A tryptophan on a β-strand, next to an aspartate-rich helix and an arginine-bearing loop, marks this site on the glutaredoxin-like domain from Actinopolyspora. The binder was a 126-residue nanobody. All structures and binding outcomes described here were computed, and none rests on an experimental measurement.

Target sequence: MSETATHEVTLLVRRDCPACDTAAAEIDGVCSEMGVSWSTSDVDADAELRAEYGDRVPVILVDGVEHGFWKVEPQRLRAALAR

Starting nanobody: QVQLQESGGGLVQAGGSLRLSCAASGNLDDILLVGWYRQAPGKERELVASILLREVTKYADSVKGRFTISRDNAKNTVYLQMNSLKPEDTAVYYCAAPPLGYYPPSNTREEDFDYWGQGTQVTVSS

Numbering is sequential along each chain rather than by an antibody scheme, and residues belong to the nanobody unless marked as the target's. Each round was compared with the current lead, initially the starting nanobody.

## Round 1

D29S + P104V improved predicted binding and was carried forward. In CDR1, S29 settled against target R15, which the aspartate had only grazed. In CDR3, P104 had skimmed target W38 and S39, whereas V104 formed a main-chain hydrogen bond with target T40. Removing proline may have eased pairing with that strand, although neither replacement was tested alone.

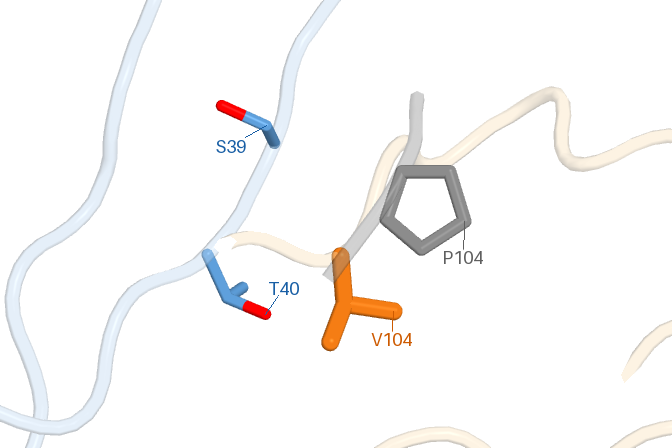
P104V beside target S39 and T40, with the old side chain gray, the new one orange and target residues blue. Dashes in these pictures mark polar contacts in a single prediction; a bond that most other predictions lack is treated as absent in the text.

## Round 2

L52F + P105K was predicted to be strongly deleterious. L52 in CDR2 had rested on target W38 and T40, while P105 lay at the interface's fringe. The variant could not be placed reliably, so crowding by the larger phenylalanine remained a conjecture.

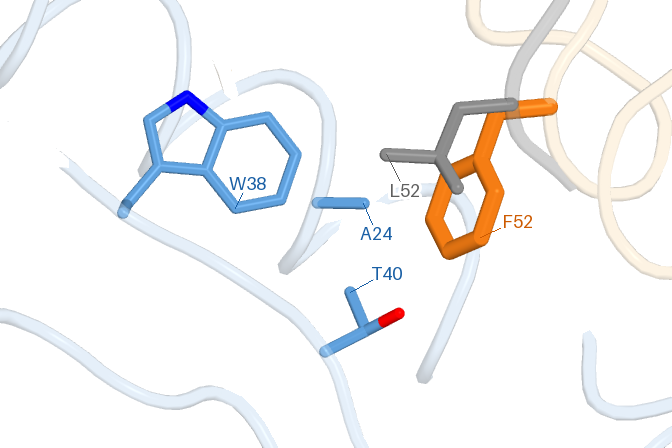
L52F with target A24, W38 and T40.

## Round 3

With R54S + V56P, the modelled interaction became much weaker. R54 had formed a salt bridge with target D16, and V56 had covered target helix residues A24, A25 and D28. No dependable complex emerged; lost charge or a distorted CDR2 backbone could have been responsible.

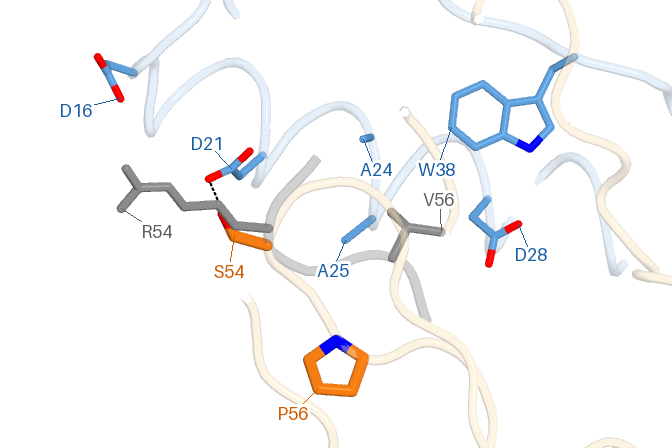
R54S + V56P with target D16, D21, A24, A25, D28 and W38.

## Round 4

S29W + V104H underperformed in silico. W29 stayed against target R15 and added a backbone hydrogen bond to it, but D30 lost its salt bridge to that arginine. H104 traded the main-chain bond with target T40 for a bond to the backbone of target W38. The new bonds apparently did not repay those lost.

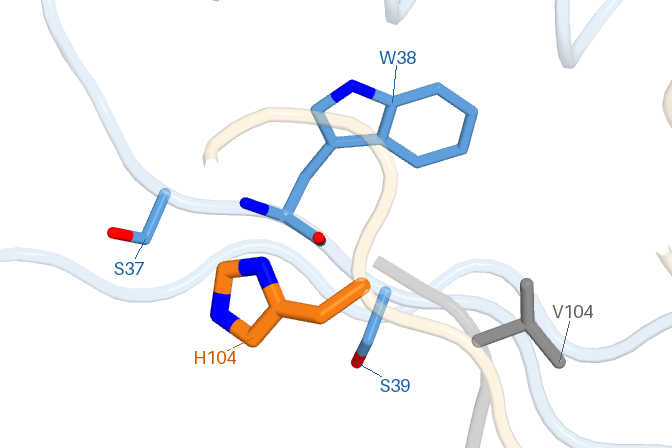
V104H with target S37, W38 and S39, the old binder superposed on the new pose.

## Round 5

L100Y + Y103F outperformed the current lead in silico and replaced it. L100 had made no lasting contact, whereas Y100 reached target D42 and A45. The ring at 103 moved from target S39 to target T10 and S41. Together, the aromatics plausibly let CDR3 cover more surface.

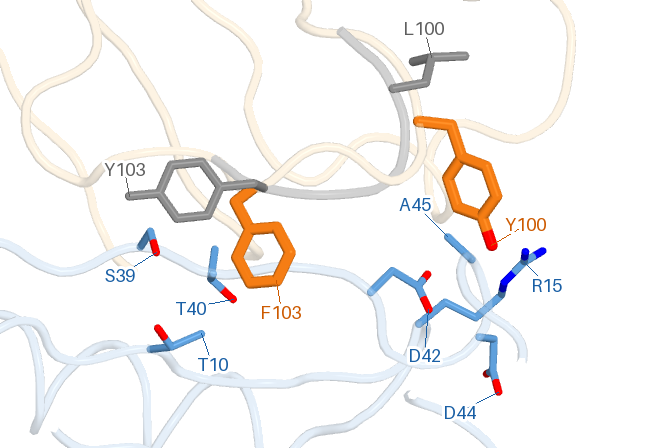
L100Y + Y103F with target T10, S39, D42, A45 and nearby residues.

## Round 6

F103V + V104P sharply reduced predicted binding. V103 touched target T40 in place of target T10 and S41, and P104 gave up the main-chain bond with target T40. S106 also lost a bond to the backbone of target W38, suggesting that CDR3 had loosened along the strand.

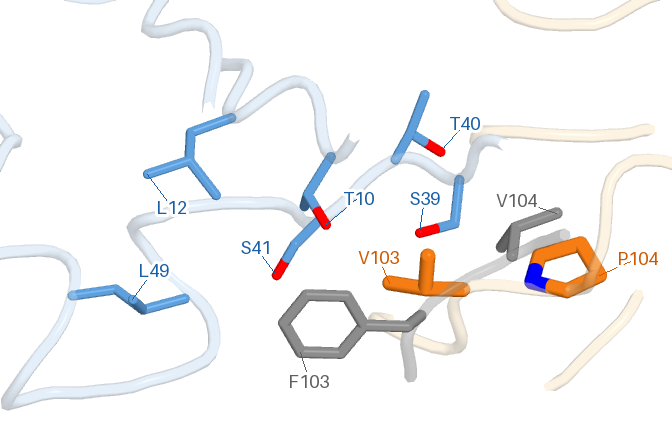
F103V + V104P with target T10, S39, T40, S41 and nearby residues.

## Round 7

L53G + E55R made the modelled interaction far weaker. L53 had lain against target V13 and D21, with E55 also beside that aspartate. Arginine might seem suited to an acidic helix, but any benefit may have been outweighed by removing the leucine side chain. No trustworthy pose was available to check this.

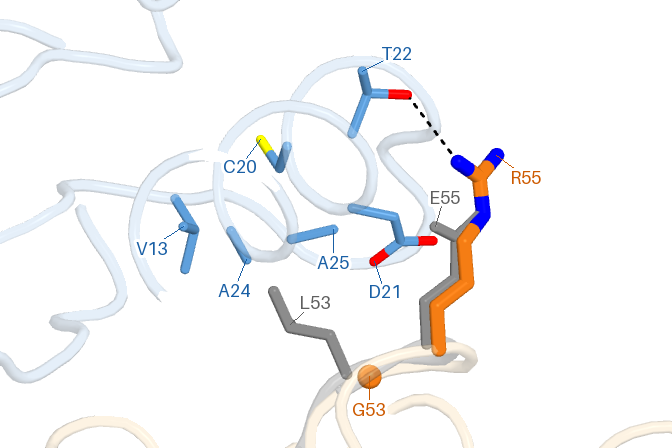
L53G + E55R with target V13, D21 and neighboring helix residues.

## Round 8

L53I + Y100W underperformed badly in silico. I53 exchanged target V13 for target A24, while W100 spread over target V13, R14 and R15 and hydrogen-bonded to target D42. The nanobody shifted, and S29 and L32 lost contacts, so the larger ring's gains may have come at the expense of overall fit.

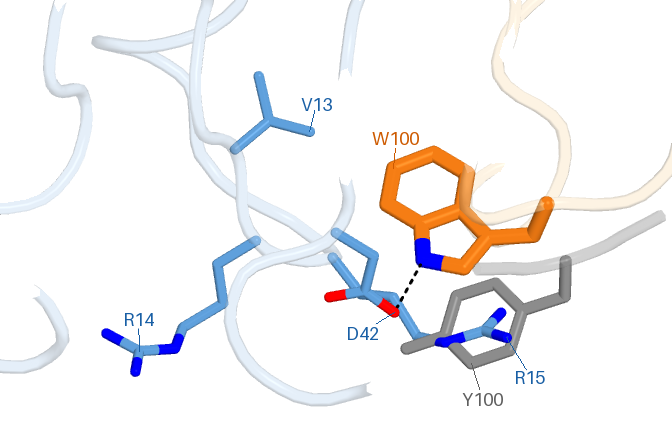
Y100W with target V13, R14, R15 and D42, the old binder superposed on the new pose.

## Round 9

After E55R + Y100L, predicted binding was greatly reduced. R55 stayed against target D21 and hydrogen-bonded to target T22, but formed no salt bridge. L100 abandoned the tyrosine's contacts with target D42 and A45, probably for lack of reach.

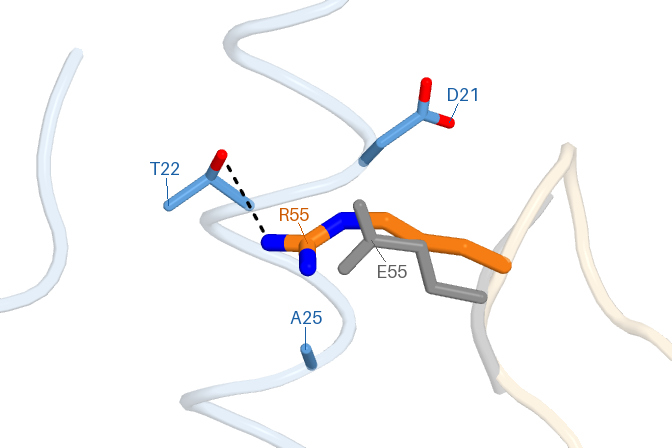
E55R with target D21, T22 and A25.

## Round 10

D30S + Y100F was predicted to be deleterious. S30 removed a negative charge near target D42 but sacrificed the salt bridge with target R15. F100 did not hold on to target D42 and A45, hinting that the tyrosine hydroxyl had helped seat the ring.

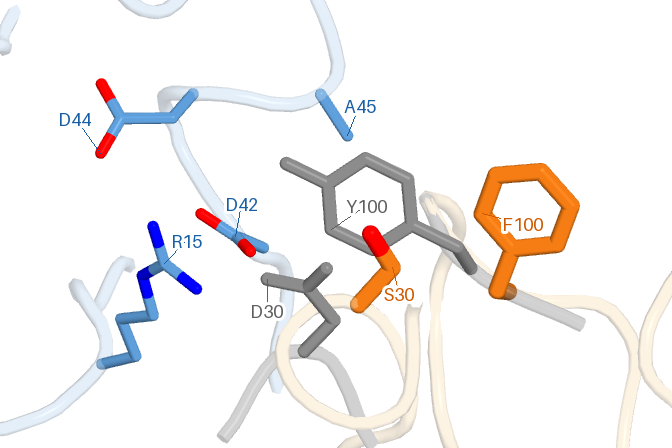
D30S + Y100F with target R15, D42, D44 and A45.

## Round 11

S29D + V104P left the modelled interaction much weaker. D29 drew away from target R15 and lost the serine's hydrogen bond to target D16, while P104 again failed to pair with target T40. This reversal supported round 1 without separating its replacements.

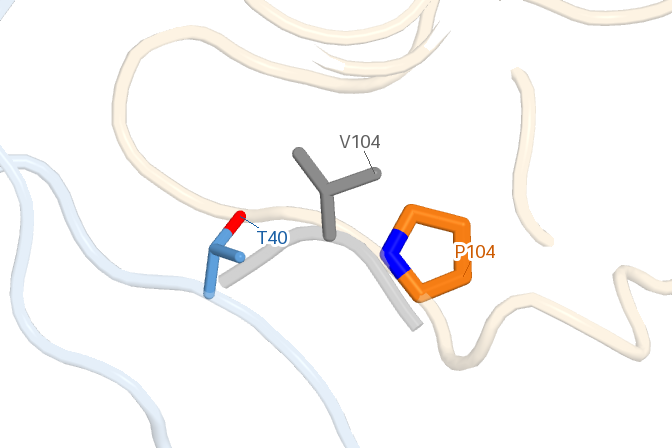
V104P with target T40.

## Round 12

L53F + S106L markedly reduced predicted binding. F53 kept the leucine's contacts and added target C20 and A24. However, S106 had nestled against target W38 and bonded to its backbone, whereas L106 merely brushed target D28. Extra helix coverage seemingly could not make up for that anchor.

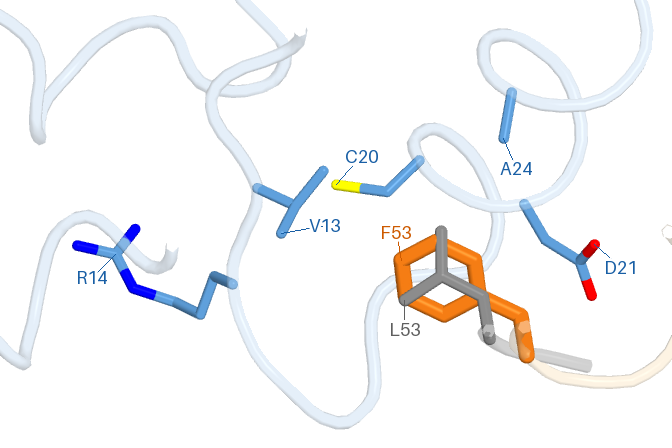
L53F with target V13, R14, C20, D21 and A24.

## Round 13

Y100K + S106G was predicted to be highly deleterious. K100 left target D42 and A45 and put a positive charge near target R15, where repulsion was likely. G106 preserved main-chain pairing with target W38 but lacked the serine's additional hydrogen bond and packing.

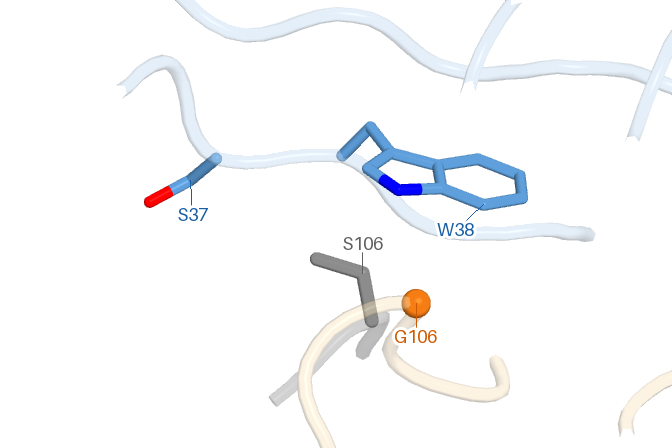
S106G with target S37 and W38.

## Round 14

I31L + P98T left predicted binding essentially unchanged and was not retained. Neither position engaged the target consistently, before or after. Elsewhere, contacts gained by Y100 and G101 may have balanced those lost by S29 and L32.

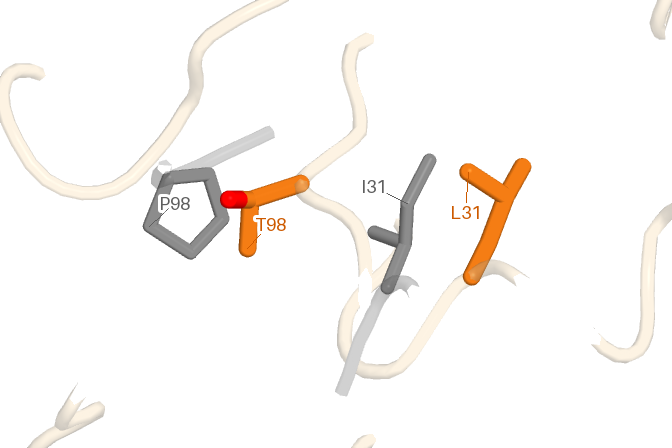
I31L + P98T, with no target residue near enough to be drawn.

## Round 15

With K58R + P98T, the modelled interaction got stronger, and the variant became the current lead. K58 had scarcely reached target D28, whereas R58 formed a salt bridge with it. T98, like the proline, stayed off the target, while V56 gained contact with target W38, and Y100 with target V13 and R15. Arginine's broad charged group may suit the aspartate, but an indirect contribution from T98 could not be excluded.

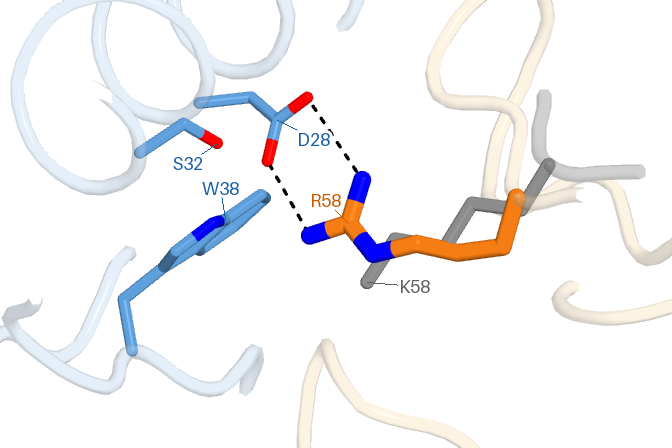
K58R with target D28, S32 and W38.

## Round 16

L53R + P105N underperformed by a wide margin in silico. R53 left target C20 for a salt bridge with target D21 and bonds to the backbone of target R14 and C17. N105 engaged target G35 and S37, where proline had contributed little. The pose moved and the latest V56 and Y100 contacts disappeared, suggesting that the new polar interactions displaced useful packing.

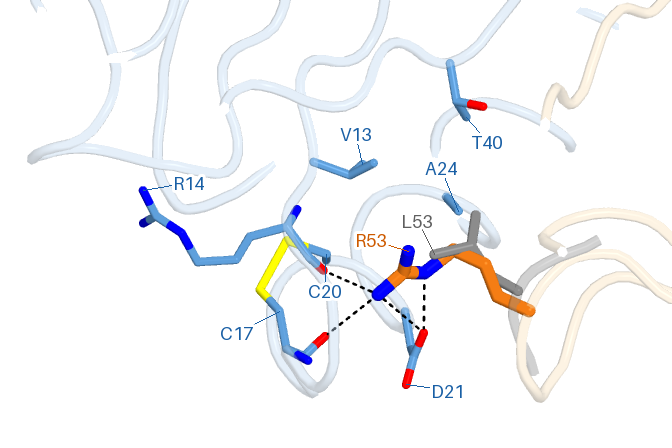
L53R with target R14, C17, C20, D21 and nearby residues.

## Round 17

R54V + P105V reduced predicted binding. V54 still touched target D21 but could not keep the salt bridge that R54 by then made with it. V105 gained main-chain pairing with target W38, yet L52 and V56 lost contact with that tryptophan. Either loss could have outweighed the new bond.

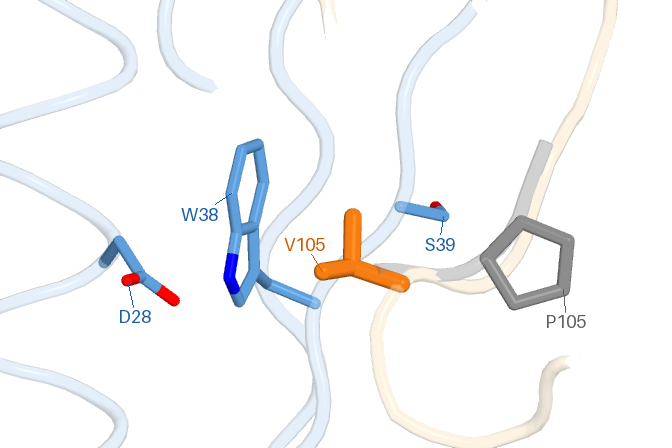
P105V with target D28, W38 and S39.

## Round 18

For R54G + V104A, the modelled interaction was far weaker. G54 forfeited the salt bridge with target D21, A104 no longer paired with target T40, and S106 lost its main-chain bond with target W38. Since alanine has a backbone NH, simply avoiding proline at 104 appeared insufficient.

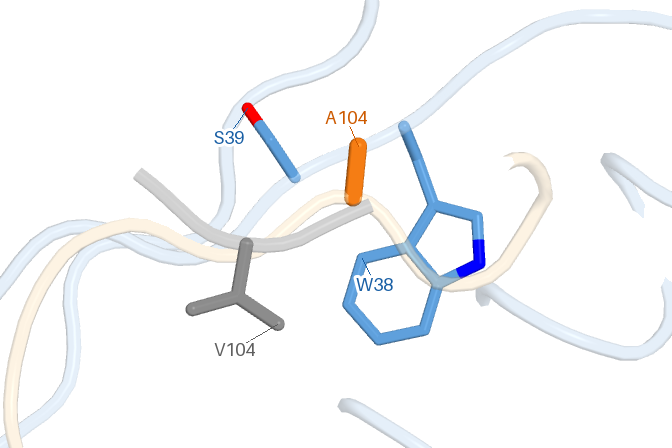
V104A with target W38 and S39, the old binder superposed on the new pose.

## Round 19

F103M + V104A was predicted to be severely deleterious. F103 had lain on target S39, whereas M103 paired with the backbone of target W38. In the shifted pose, G101 took over the main-chain bond with target T40 from position 104. CDR3 appeared to have slipped along the strand, perhaps partly because alanine favors an extended backbone less than β-branched valine does.

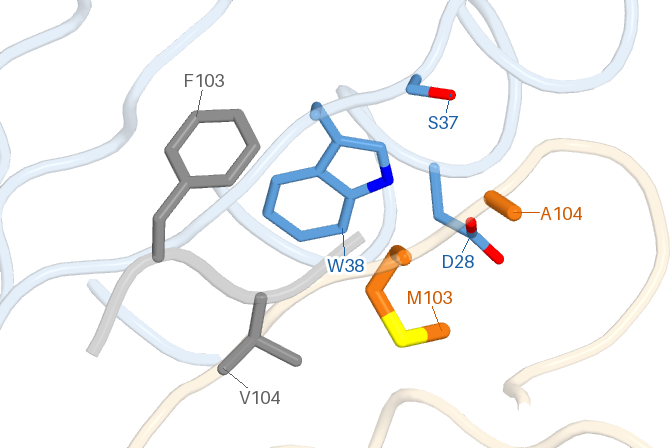
F103M + V104A with target D28, S37 and W38, the old binder superposed on the new pose.

## The final design

The best design came from round 15 and carried D29S + K58R + P98T + L100Y + Y103F + P104V. It far outperformed the starting nanobody in silico, and its interface was predicted with confidence.

Final nanobody: QVQLQESGGGLVQAGGSLRLSCAASGNLSDILLVGWYRQAPGKERELVASILLREVTRYADSVKGRFTISRDNAKNTVYLQMNSLKPEDTAVYYCAATPYGYFVPSNTREEDFDYWGQGTQVTVSS

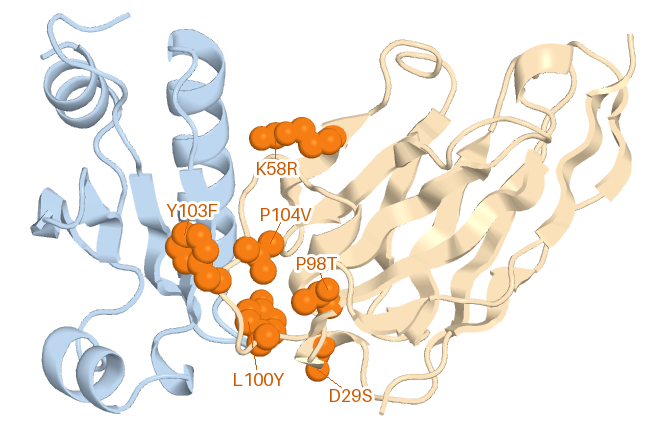
The final complex, with the target pale blue, the nanobody pale orange and side chains that differ from the start as orange spheres.

## What the target wants

The predictions favored a CDR3 lying along the target strand, with main-chain bonds from V104 to target T40 and from S106 to target W38, and a backbone bond from G101 to target D42. The preferred side chains were β-branched valine at 104, small, hydrogen-bonding serine at 106, phenylalanine at 103 over target S39, and tyrosine at 100 against target V13, R14 and R15.

Around this segment, they favored moderate aliphatic side chains in CDR2: L52 and V56 on target W38, and L53 on target C20. Complementary charges completed the site, pairing D30 with target R15, R54 with target D21, and R58 with target D28.

Predicted binding suffered in variants with proline, alanine or histidine at 104, positive charge at 100, bulkier residues at 52 or 53, no serine at 106, or no charge at 30 or 54. New contacts did not pay off when the pose shifted with them. Because replacements always came in pairs, these preferences for individual positions remain inferences.